# Fitting a helical minibinder to DpdK

The binding site on DpdK, a phospholipase D-like domain-containing protein from Pseudomonadota, poses a problem of mixed chemistry. Methionine, cysteine, leucine and aromatic side chains offer nonpolar surface, while nearby loops present charges and backbone groups. A binder has to cover the former without leaving the latter stripped of water and short of partners.

Target sequence: MTWRCTEVPTLDVWSNAASSQLRDLVSSALACVLMRTDWPSDQARAVYVCSPWISDFPVFDNRYGQFDALVTQSRGSSRLRLGDVLIALASVTTVRIVSKQTEATRQFLAGRDFAGSNVHVRIAGDELHEKGLLTPDFYLEGSMNLTYSGVHLNQEKVSYHAGSDRSVIERIAAAYAELDRRWRQLTP

The starting minibinder, 91 residues long: MKLSKARKELFYYYIDKYEEMLDEGDLNTVLFALGHLVLNAYNPNSKAAKEYVSFMKNYDPDKKLSKKERKEVKKAAKKILKTLRKEVENA

Predicted structure:
């Protein structure tokens, strides 16, 4: 099953500490992936979370419990964090985390129990240049680490590739070919 | 397509949120988030999605918009949100 082709331009986002633009984009993209009802049946396309630095930063305000039905493992929490979202996604697709042994990532992994879930972690050795969030629907790539600072504070340039335009479909396919190859080269 | 009550409530939440964000002035972020909402989260064959694609076909995110042009973009985005709300209600 291939994705539908629809013409939508690519968005380049420039962010800094004075702007909530990148935070809002990341949060909205994750929400839309959670809300998706028709996941590709081939399951060949995991969700990739790829960054040398990953932290469990806040993603959603859940004070009204509006996410409780979709993020059942964290029912009742007033705030949902990246790990909550990844665990929820793992119930409908494979989630693959590629990172390095950085302090932020160690703390993130120590604070989350992915055992028995469909969240899988592989640690890259000396070189990991890829930074992004890749799903069947979009590819968010650029200079941003997936940390509180990378999403909220730093000056970052991020390219957001979403929609059904043929060039976007091909960009996402190329990213999957590259990350799937990288994944196979890494050990659990 | 049938939507659960929980998903309908999330669609309403994001429709309201995007309407508020349009008033706050970051049009590109909202327009691309709206695209993901109508095309990927909801239904790419829907009336809301077709309205979105039709509008975005000629939209240039790198163009500096006049005050009048920004108002026209906001109006188009709010129309798409209104269409989506109606469709979600009936789904």
């Amino acid at each position: 099953m291939t994705w539908r082709c629809t013409e939508v331009p690519t968005l380049d986002v420039w962010s800094n500490a004075a702007s909530s633009q990148l935070r809002d984009l990341v949060s909205s993209a994750l929400a839309c992936v959670l809300m998706r009802t028709d996941w590709p049946s081939d399951q060949a396309r995991a969700v990739y979370v790829c960054s040398p630095w990953i932290s469990d930063f806040p993603v959603f305000d859940n004070r009204y419990g509006q996410f409780d039905a979709l993020v059942t493992q964290s029912r009742g929490s007033s705030r949902l964090r990246l790990g909550d979202v990844l665990i929820a996604l793992a119930s409908v697709t494979t989630v693959r985390i590629v990172s390095k042994q950085t302090e932020a990532t160690r703390q993130f992994l120590a604070g989350r129990d992915f055992a028995g879930s469909n969240v899988h972690v592989r640690i890259a050795g000396d070189e990991l240049h890829e930074k992004g969030l890749l799903t069947p629907d979009f590819y968010l790539e650029g200079s941003m680490n997936l940390t509180y600072s990378g999403v909220h504070l730093n000056q970052e340039k991020v390219s957001y590739h979403a929609g059904s335009d043929r060039s976007v479909i091909e960009r996402i396919a190329a990213a999957y070919a590259e990350l799937d190859r990288r994944w196979r080269q890494l050990t659990p | 397509m049938k939507l659960s009550k929980a998903r309908k409530e999330l669609f309403y939440y994001y429709i309201d949120k995007y309407e508020e964000m349009l008033d706050e002035g970051d049009l590109n972020t909202v327009l691309f988030a709206l695209g993901h909402l109508v095309l990927n989260a909801y239904n790419p064959n829907s009336k809301a999605a077709k309205e979105y694609v039709s509008f975005m076909k000629n939209y240039d995110p790198d163009k500096k918009l006049s005050k009048k042009e920004r108002k026209e973009v906001k109006k188009a985005a709010k129309k798409i949100l209104k269409t989506l709300r109606k469709e979600v209600e009936n789904a």

All structures and outcomes here are computed, so they are plausible predictions that no measurement has confirmed. Each design makes substitutions in the current lead, the best binder up to that point, and they are carried forward only if it takes the lead.

## 1. R7I and P44Q

Binder Arg7, in helix 1, hydrogen-bonds to the backbone of target Met35 and rests against Thr37. The binder's loop residue Pro44 grazes target Arg4.

The design ranks worse than the starting binder. Ile7 meets target Leu70, and Gln44 only brushes target Trp3. A nonpolar side chain may suit this stretch of target backbone poorly, although removing the proline could also matter.

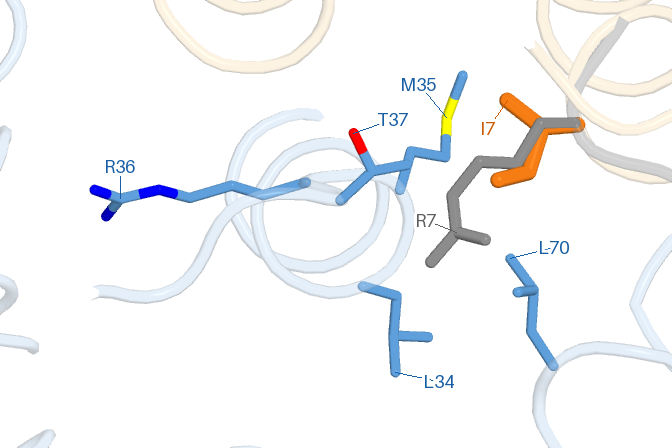
R7I near target Met35, Thr37 and Leu70, with the old side chain gray, the new one orange and target residues blue. Only one of the repeated predictions is pictured each time, with dashes for its possible hydrogen bonds; the text follows the consensus of the predictions, so the two can differ.

## 2. F32L and P44K

Binder Phe32, in helix 2, lies against target Pro9, Thr10, Leu11 and Tyr160, while Pro44 sits at the fringe of the interface.

Computed binding is essentially unchanged, and the starting binder remains the lead. Leu32 keeps target Leu11 and Tyr160 and reaches Val8 and Leu25, while Lys44 finds no lasting partner. Leucine apparently offers this hydrophobic patch a comparable fit.

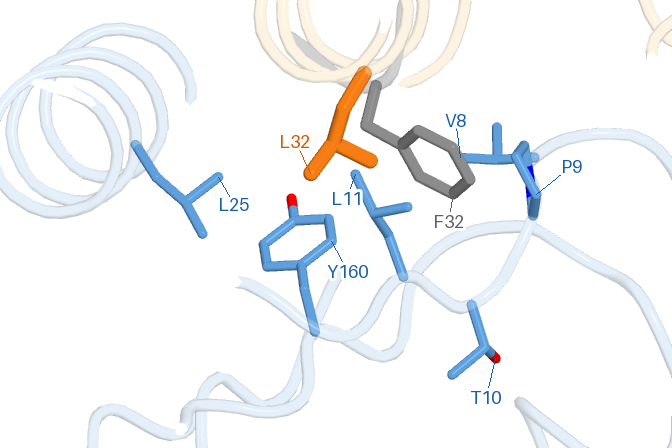
F32L among target Val8, Pro9, Leu11, Leu25 and Tyr160.

## 3. T29L, H36T and N40G

All three positions lie in binder helix 2. Thr29 skims target Gln21, Asp24 and Leu25; His36 contacts target Ala29, Cys32 and Phe138; and Asn40 leans on target Asp137.

The modelled interface improves greatly, making this the current lead. In a shifted pose, Leu29 settles against target Gln21 and Leu25. Thr36 retains target Cys32 and Phe138 and hydrogen-bonds to Tyr160, while Gly40 makes only glancing contact. Binder Leu39 now reaches target Gly163, and binder Ala41 gains packing with target Met35 and a backbone-to-backbone hydrogen bond with Thr37.

Smaller residues at 36 and 40 plausibly let the helix seat more closely while leucine adds nonpolar contact, but the credit belongs to the three together.

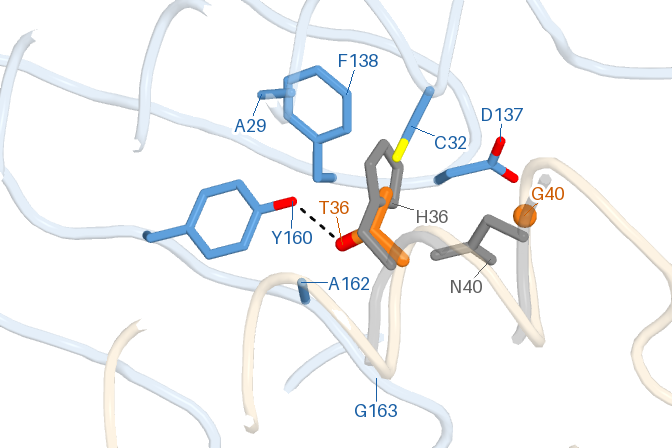
H36T and N40G beside target Cys32, Asp137, Phe138 and Tyr160.

## 4. F32W and Y59H

In the new lead, binder Phe32 still spans target Pro9 to Leu11 and Tyr160. Binder Tyr59, in a loop, lightly touches target Arg4.

Computed binding goes down sharply. Trp32 keeps only target Leu11 and Tyr160, and His59 has no stable contact. The larger indole may fit the patch badly, though its effect is not isolated.

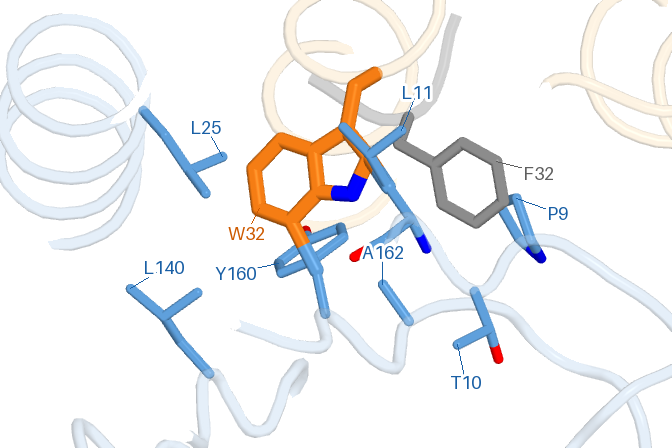
F32W with target Pro9, Thr10, Leu11 and Tyr160.

## 5. R7Y and G40N

Binder Arg7 now hydrogen-bonds to the backbone of target Met35 and Arg36 and contacts Leu70. Binder Gly40 just reaches target Arg36 and Asp137.

This pair ranks far worse. Tyr7 lies against target Met35, Thr37 and Leu70 without those hydrogen bonds, and Asn40 again meets target Asp137. Either a rigid ring at 7 or the restored side chain at 40 could hinder close seating.

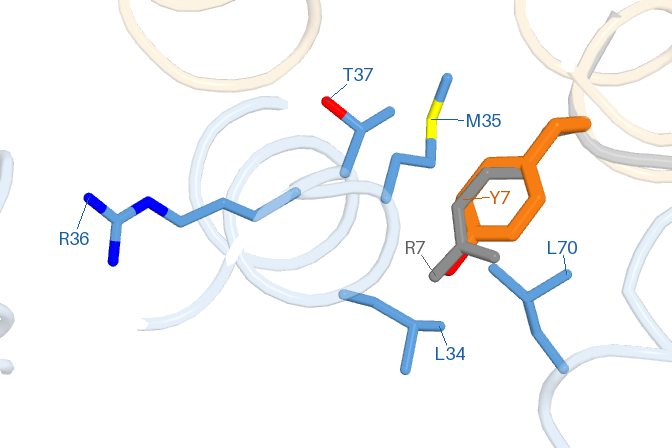
R7Y beside target Met35, Arg36, Thr37 and Leu70.

## 6. F32K and Y42S

Binder Phe32 covers the patch around target Leu11, and the backbone of binder Tyr42, in helix 2, hydrogen-bonds to target Thr37.

The modelled interface deteriorates severely. Lys32 bonds to the backbone of target Pro9 and runs along Leu11, Tyr160 and Ala162, but Ser42 loses hold of the target. Binder Arg7, Tyr14 and Thr36 lose contacts too. Placing a charge on a nonpolar patch probably costs more than a hydrogen bond repays, and the change at 42 may add to the loss.

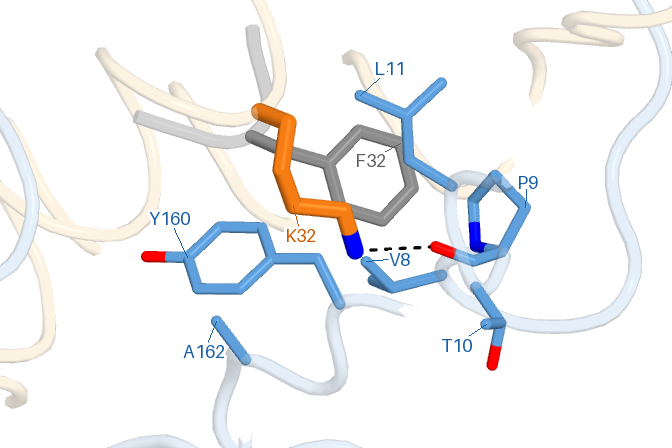
F32K among target Pro9, Leu11, Tyr160 and Ala162.

## 7. L39E, Y59D and D62E

Binder Leu39, in helix 2, rests on target Gly163. The binder's loop residues Tyr59 and Asp62 graze target Arg4 and Val8, respectively.

Computed binding goes down. Yet Glu39 hydrogen-bonds to target Ser164 and Asp59 forms a salt bridge with target Arg4, while Glu62 has no steady partner. Exposed polar pairs compete with water, so they may not compensate for the lost leucine packing.

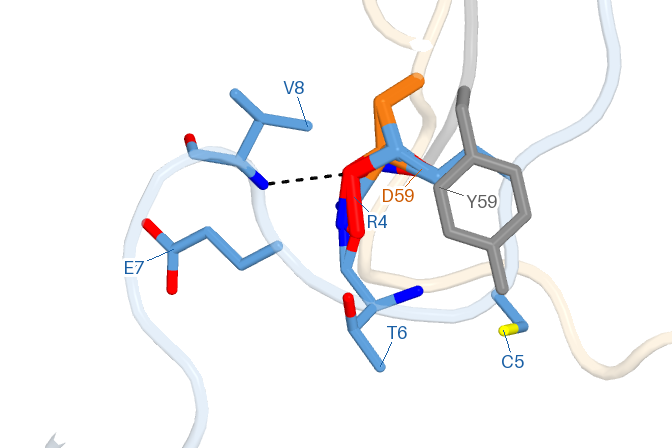
Y59D alongside target Arg4 through Val8.

## 8. F11L, Y18F and L29F

In binder helix 1, Phe11 contacts target Met35, and Tyr18 both touches and hydrogen-bonds to target Ser28. Binder Leu29 sits against target Gln21 and Leu25.

The result ranks far worse. The binder cannot be placed reliably, so there are no new contacts to interpret. Reduced packing at 11, the missing hydroxyl at 18 and crowding at 29 are all possible causes.

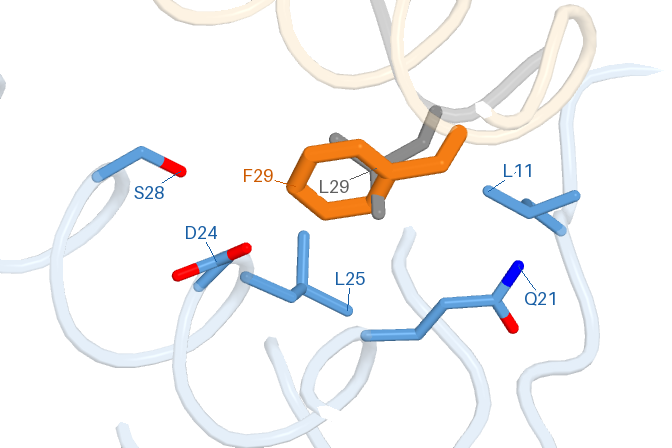
L29F with target Gln21, Asp24, Leu25 and Ser28.

## 9. F11Y and A41L

Binder Phe11 and Ala41 share target Met35. Ala41 also touches target Cys32 and bonds through its backbone to Thr37.

Computed binding goes down steeply, and no dependable binding geometry emerges. Leucine may be too large where the backbones approach so closely, though the added hydroxyl at 11 could also interfere.

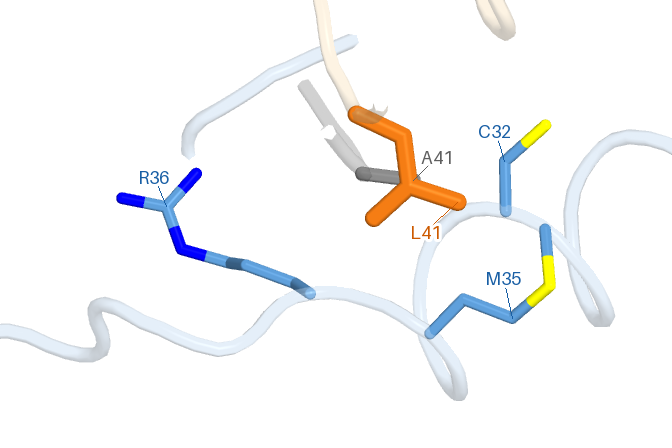
A41L next to target Cys32, Met35 and Arg36.

## 10. F32G and Y42F

These substitutions remove the binder ring that covers target Pro9 to Leu11 and Tyr160, along with the hydroxyl of binder Tyr42, whose backbone bonds to target Thr37.

The modelled interface deteriorates greatly. Gly32 scarcely reaches the patch, Phe42 has no stable contact, and the pose shifts. Binder Lys17 gains a salt bridge with target Asp24, but binder Ala41 loses target Met35 and its bond to the Thr37 backbone. Emptying the patch may remove a support that keeps helix 2 in position.

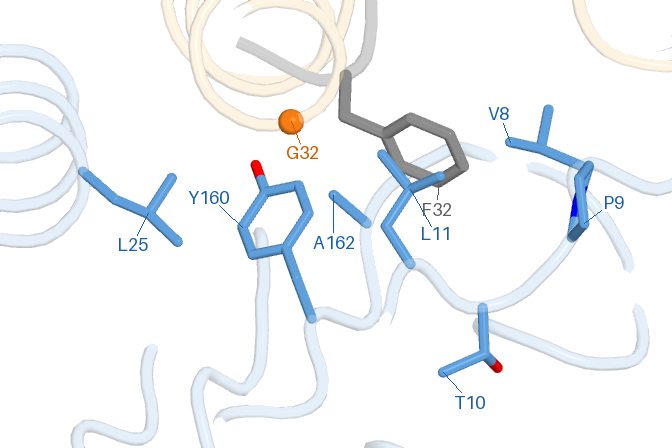
F32G amid target Pro9, Thr10, Leu11 and Tyr160.

## 11. Y18I, L29M and P61K

Binder Tyr18 bonds to target Ser28, binder Leu29 meets target Gln21 and Leu25, and the binder's loop residue Pro61 rests on target Val8.

This combination ranks far below the current lead. Its placement is too uncertain for contacts to explain why, though altering both 18 and 29 may loosen the hold on the target helix they share.

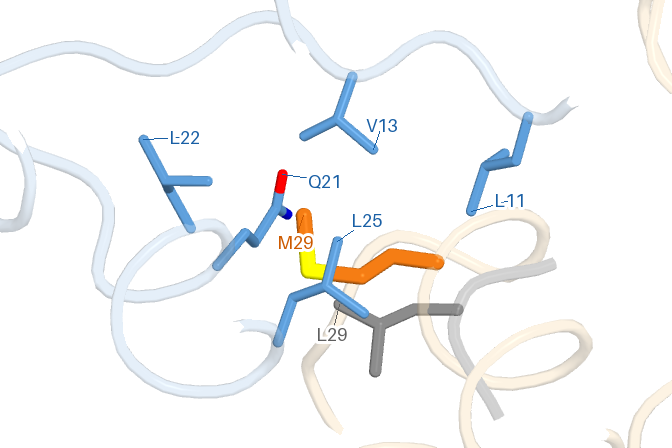
L29M near target Leu11, Gln21 and Leu25.

## 12. R7Q and D60I

Binder Arg7 bonds to the backbone of target Met35 and Arg36, while binder Asp60, in a loop, lies against target Arg4.

Computed binding holds about level, and the lead is unchanged. Gln7 only brushes target Thr37, and Ile60 has no persistent contact. The arginine's hydrogen bonds thus seem dispensable. If position 7 contributes to the losses in designs 1 and 5, the likelier reason is that isoleucine and tyrosine suit it less well than a flexible polar chain.

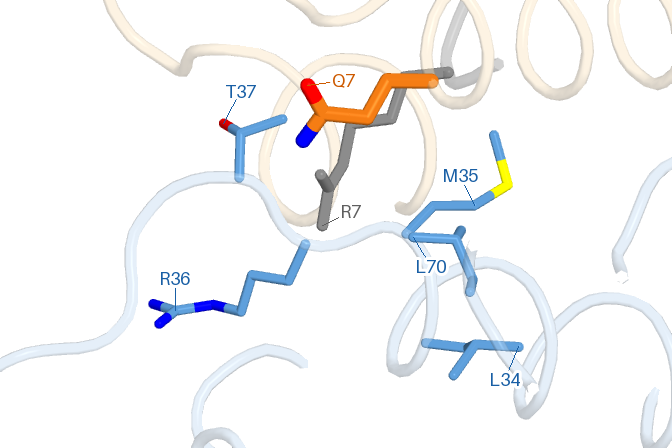
R7Q beside target Met35, Arg36 and Thr37.

## 13. L29A and K57M

Binder Leu29 contacts target Gln21 and Leu25, whereas Lys57, in binder helix 3, skims target Cys5 and Thr6.

A large drop in computed binding follows. Met57 packs along target Arg4, Cys5 and Thr6, but Ala29 loses steady contact, the pose shifts, and binder Tyr18 no longer packs against target Ser28. Extra contact at the periphery probably cannot replace the leucine's support.

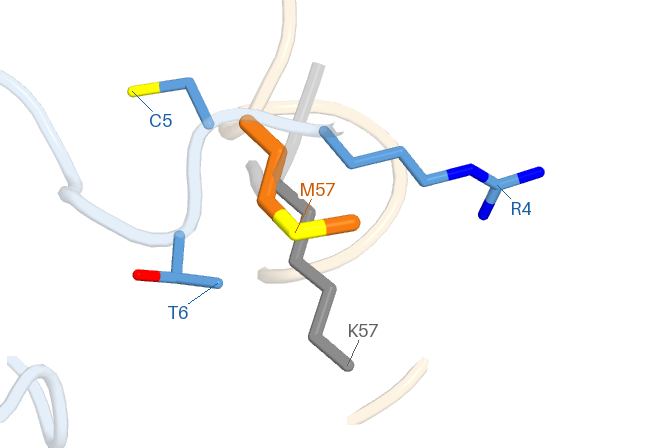
K57M with target Arg4, Cys5 and Thr6.

## 14. L39N and D60L

Binder Leu39 covers target Gly163, and binder Asp60 adjoins target Arg4.

The design ranks worse. Asn39 merely grazes target Gly163 and Ser164, and Leu60 finds no regular partner. Since design 12 tolerates a similar change at 60, the loss of nonpolar packing at 39 is the more likely cause.

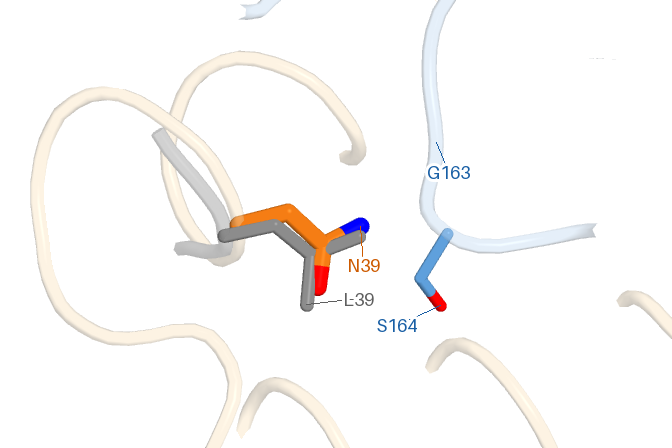
L39N near target Gly163 and Ser164.

## 15. K17S, L29E and D62E

Binder Lys17, in helix 1, and Asp62 have only faint contacts, with target Asp24 and Val8 respectively. Binder Leu29 is seated on target Gln21 and Leu25.

Computed binding goes down heavily, with no trustworthy pose. Glutamate at 29 would put a negative charge near target Leu25 and Asp24, a plausible mismatch that this design does not isolate.

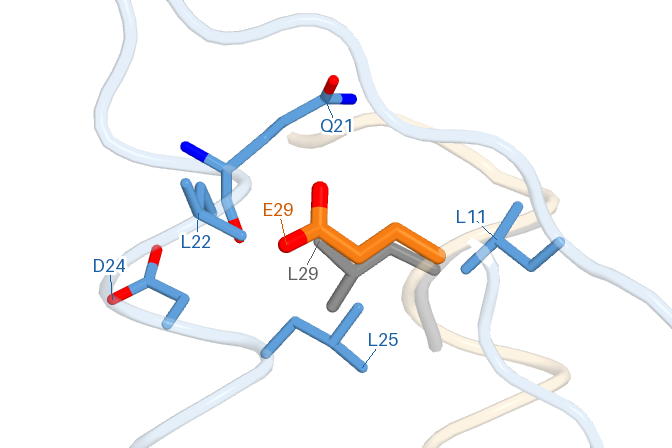
L29E, laid onto the earlier design's pose, with target Gln21, Asp24 and Leu25.

## 16. P61N and D62K

These neighbours in a binder loop both face target Val8, with Pro61 resting against it and Asp62 hardly touching.

The modelled interface improves, and this design becomes the current lead. Asn61 and Lys62 both hydrogen-bond to the backbone of target Thr10, and Lys62 forms a salt bridge with target Asp12. Reversing the charge probably suits this acidic neighbourhood.

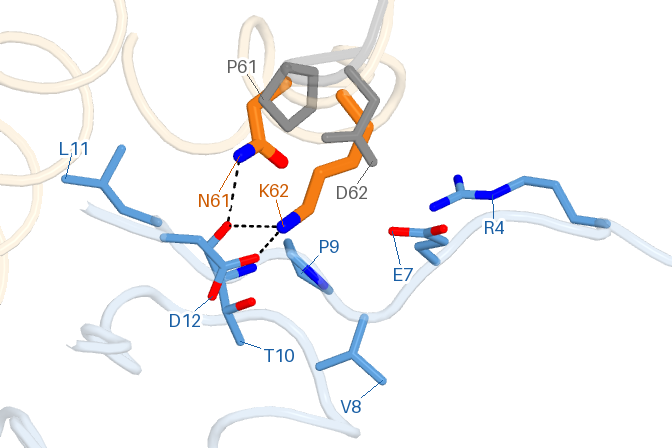
P61N and D62K alongside target Val8, Thr10 and Asp12.

## 17. D60N and N61P

In this lead, binder Asp60 has no lasting target contact, and binder Asn61 bonds to the backbone of target Thr10.

The ranking barely moves, so neither substitution is kept. Asn60 remains unengaged, and Pro61 only brushes target Thr10. That proline returns at little cost suggests Lys62 supplies most of the preceding gain.

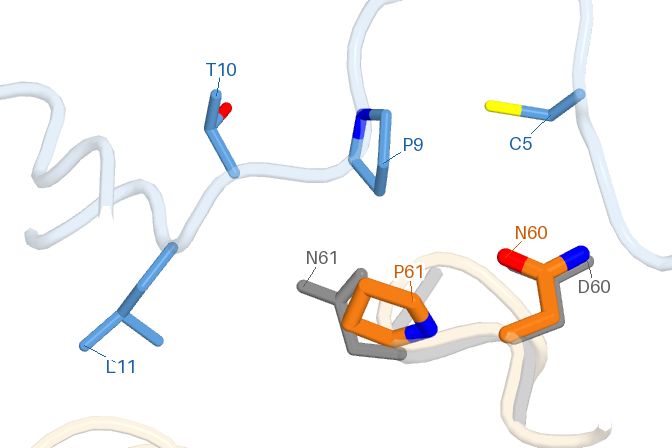
D60N and N61P with target Pro9, Thr10 and Leu11.

## 18. F32Y and G35L

Binder Phe32 occupies the patch around target Leu11 and Tyr160. One turn along helix 2, Gly35 makes no steady target contact.

The design ranks far worse. Tyr32 keeps the patch and adds target Val8 and a hydrogen bond to the Pro9 backbone, while Leu35 meets target Val8, Ala162 and Gly163. However, binder Leu39 loses target Gly163, and binder Ala41 loses its bonds to target Thr37. The added bulk may lever the end of the helix away, outweighing the local gains.

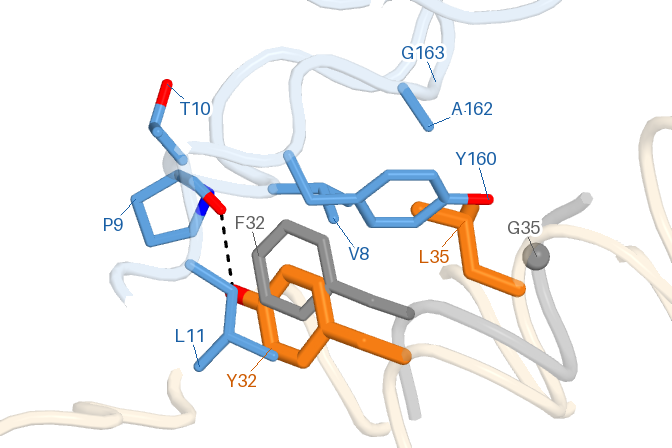
F32Y and G35L among target Val8, Pro9, Tyr160, Ala162 and Gly163.

## What the target asks of a binder

Design 16 is the best overall and ranks far better than the start, carrying T29L, H36T, N40G, P61N and D62K.

Its sequence: MKLSKARKELFYYYIDKYEEMLDEGDLNLVLFALGTLVLGAYNPNSKAAKEYVSFMKNYDNKKKLSKKERKEVKKAAKKILKTLRKEVENA

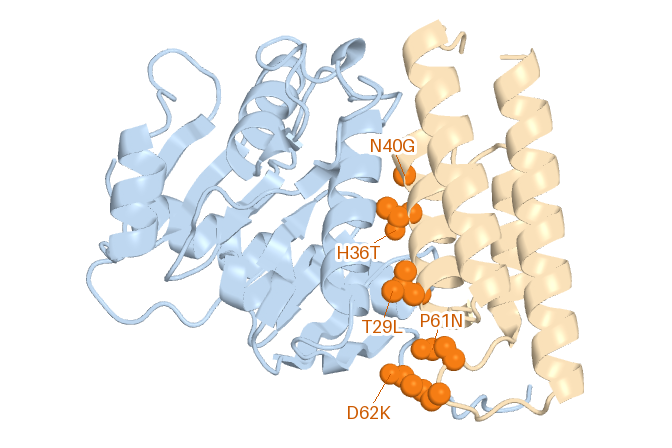
The final complex, with the target pale blue, the binder pale orange and side chains that differ from the start as orange spheres.

The predictions favor a closely seated helix 2. That means leucine at binder position 29, phenylalanine at 32 (leucine appears comparable in the starting binder), and leucine at 39 against target Gly163. Small residues accompany them: Gly35, Gly40, Thr36 with its bond to target Tyr160, and Ala41, whose backbone meets target Thr37.

On binder helix 1, Leu10, Phe11 and Tyr14 cover target Met35, and Tyr18 contacts target Ser28, though their individual contributions are not isolated. At the edges, the predictions favor a flexible polar residue at 7 and lysine at 62, opposite target Asp12.

Because the substitutions come in groups, the warnings are inferences too. The predictions argue against charge or much smaller side chains at 29 and 32, larger rings at 32, polar residues at 39, and added bulk at 35, 40 or 41. New contacts seem to help only when helix 2 stays seated.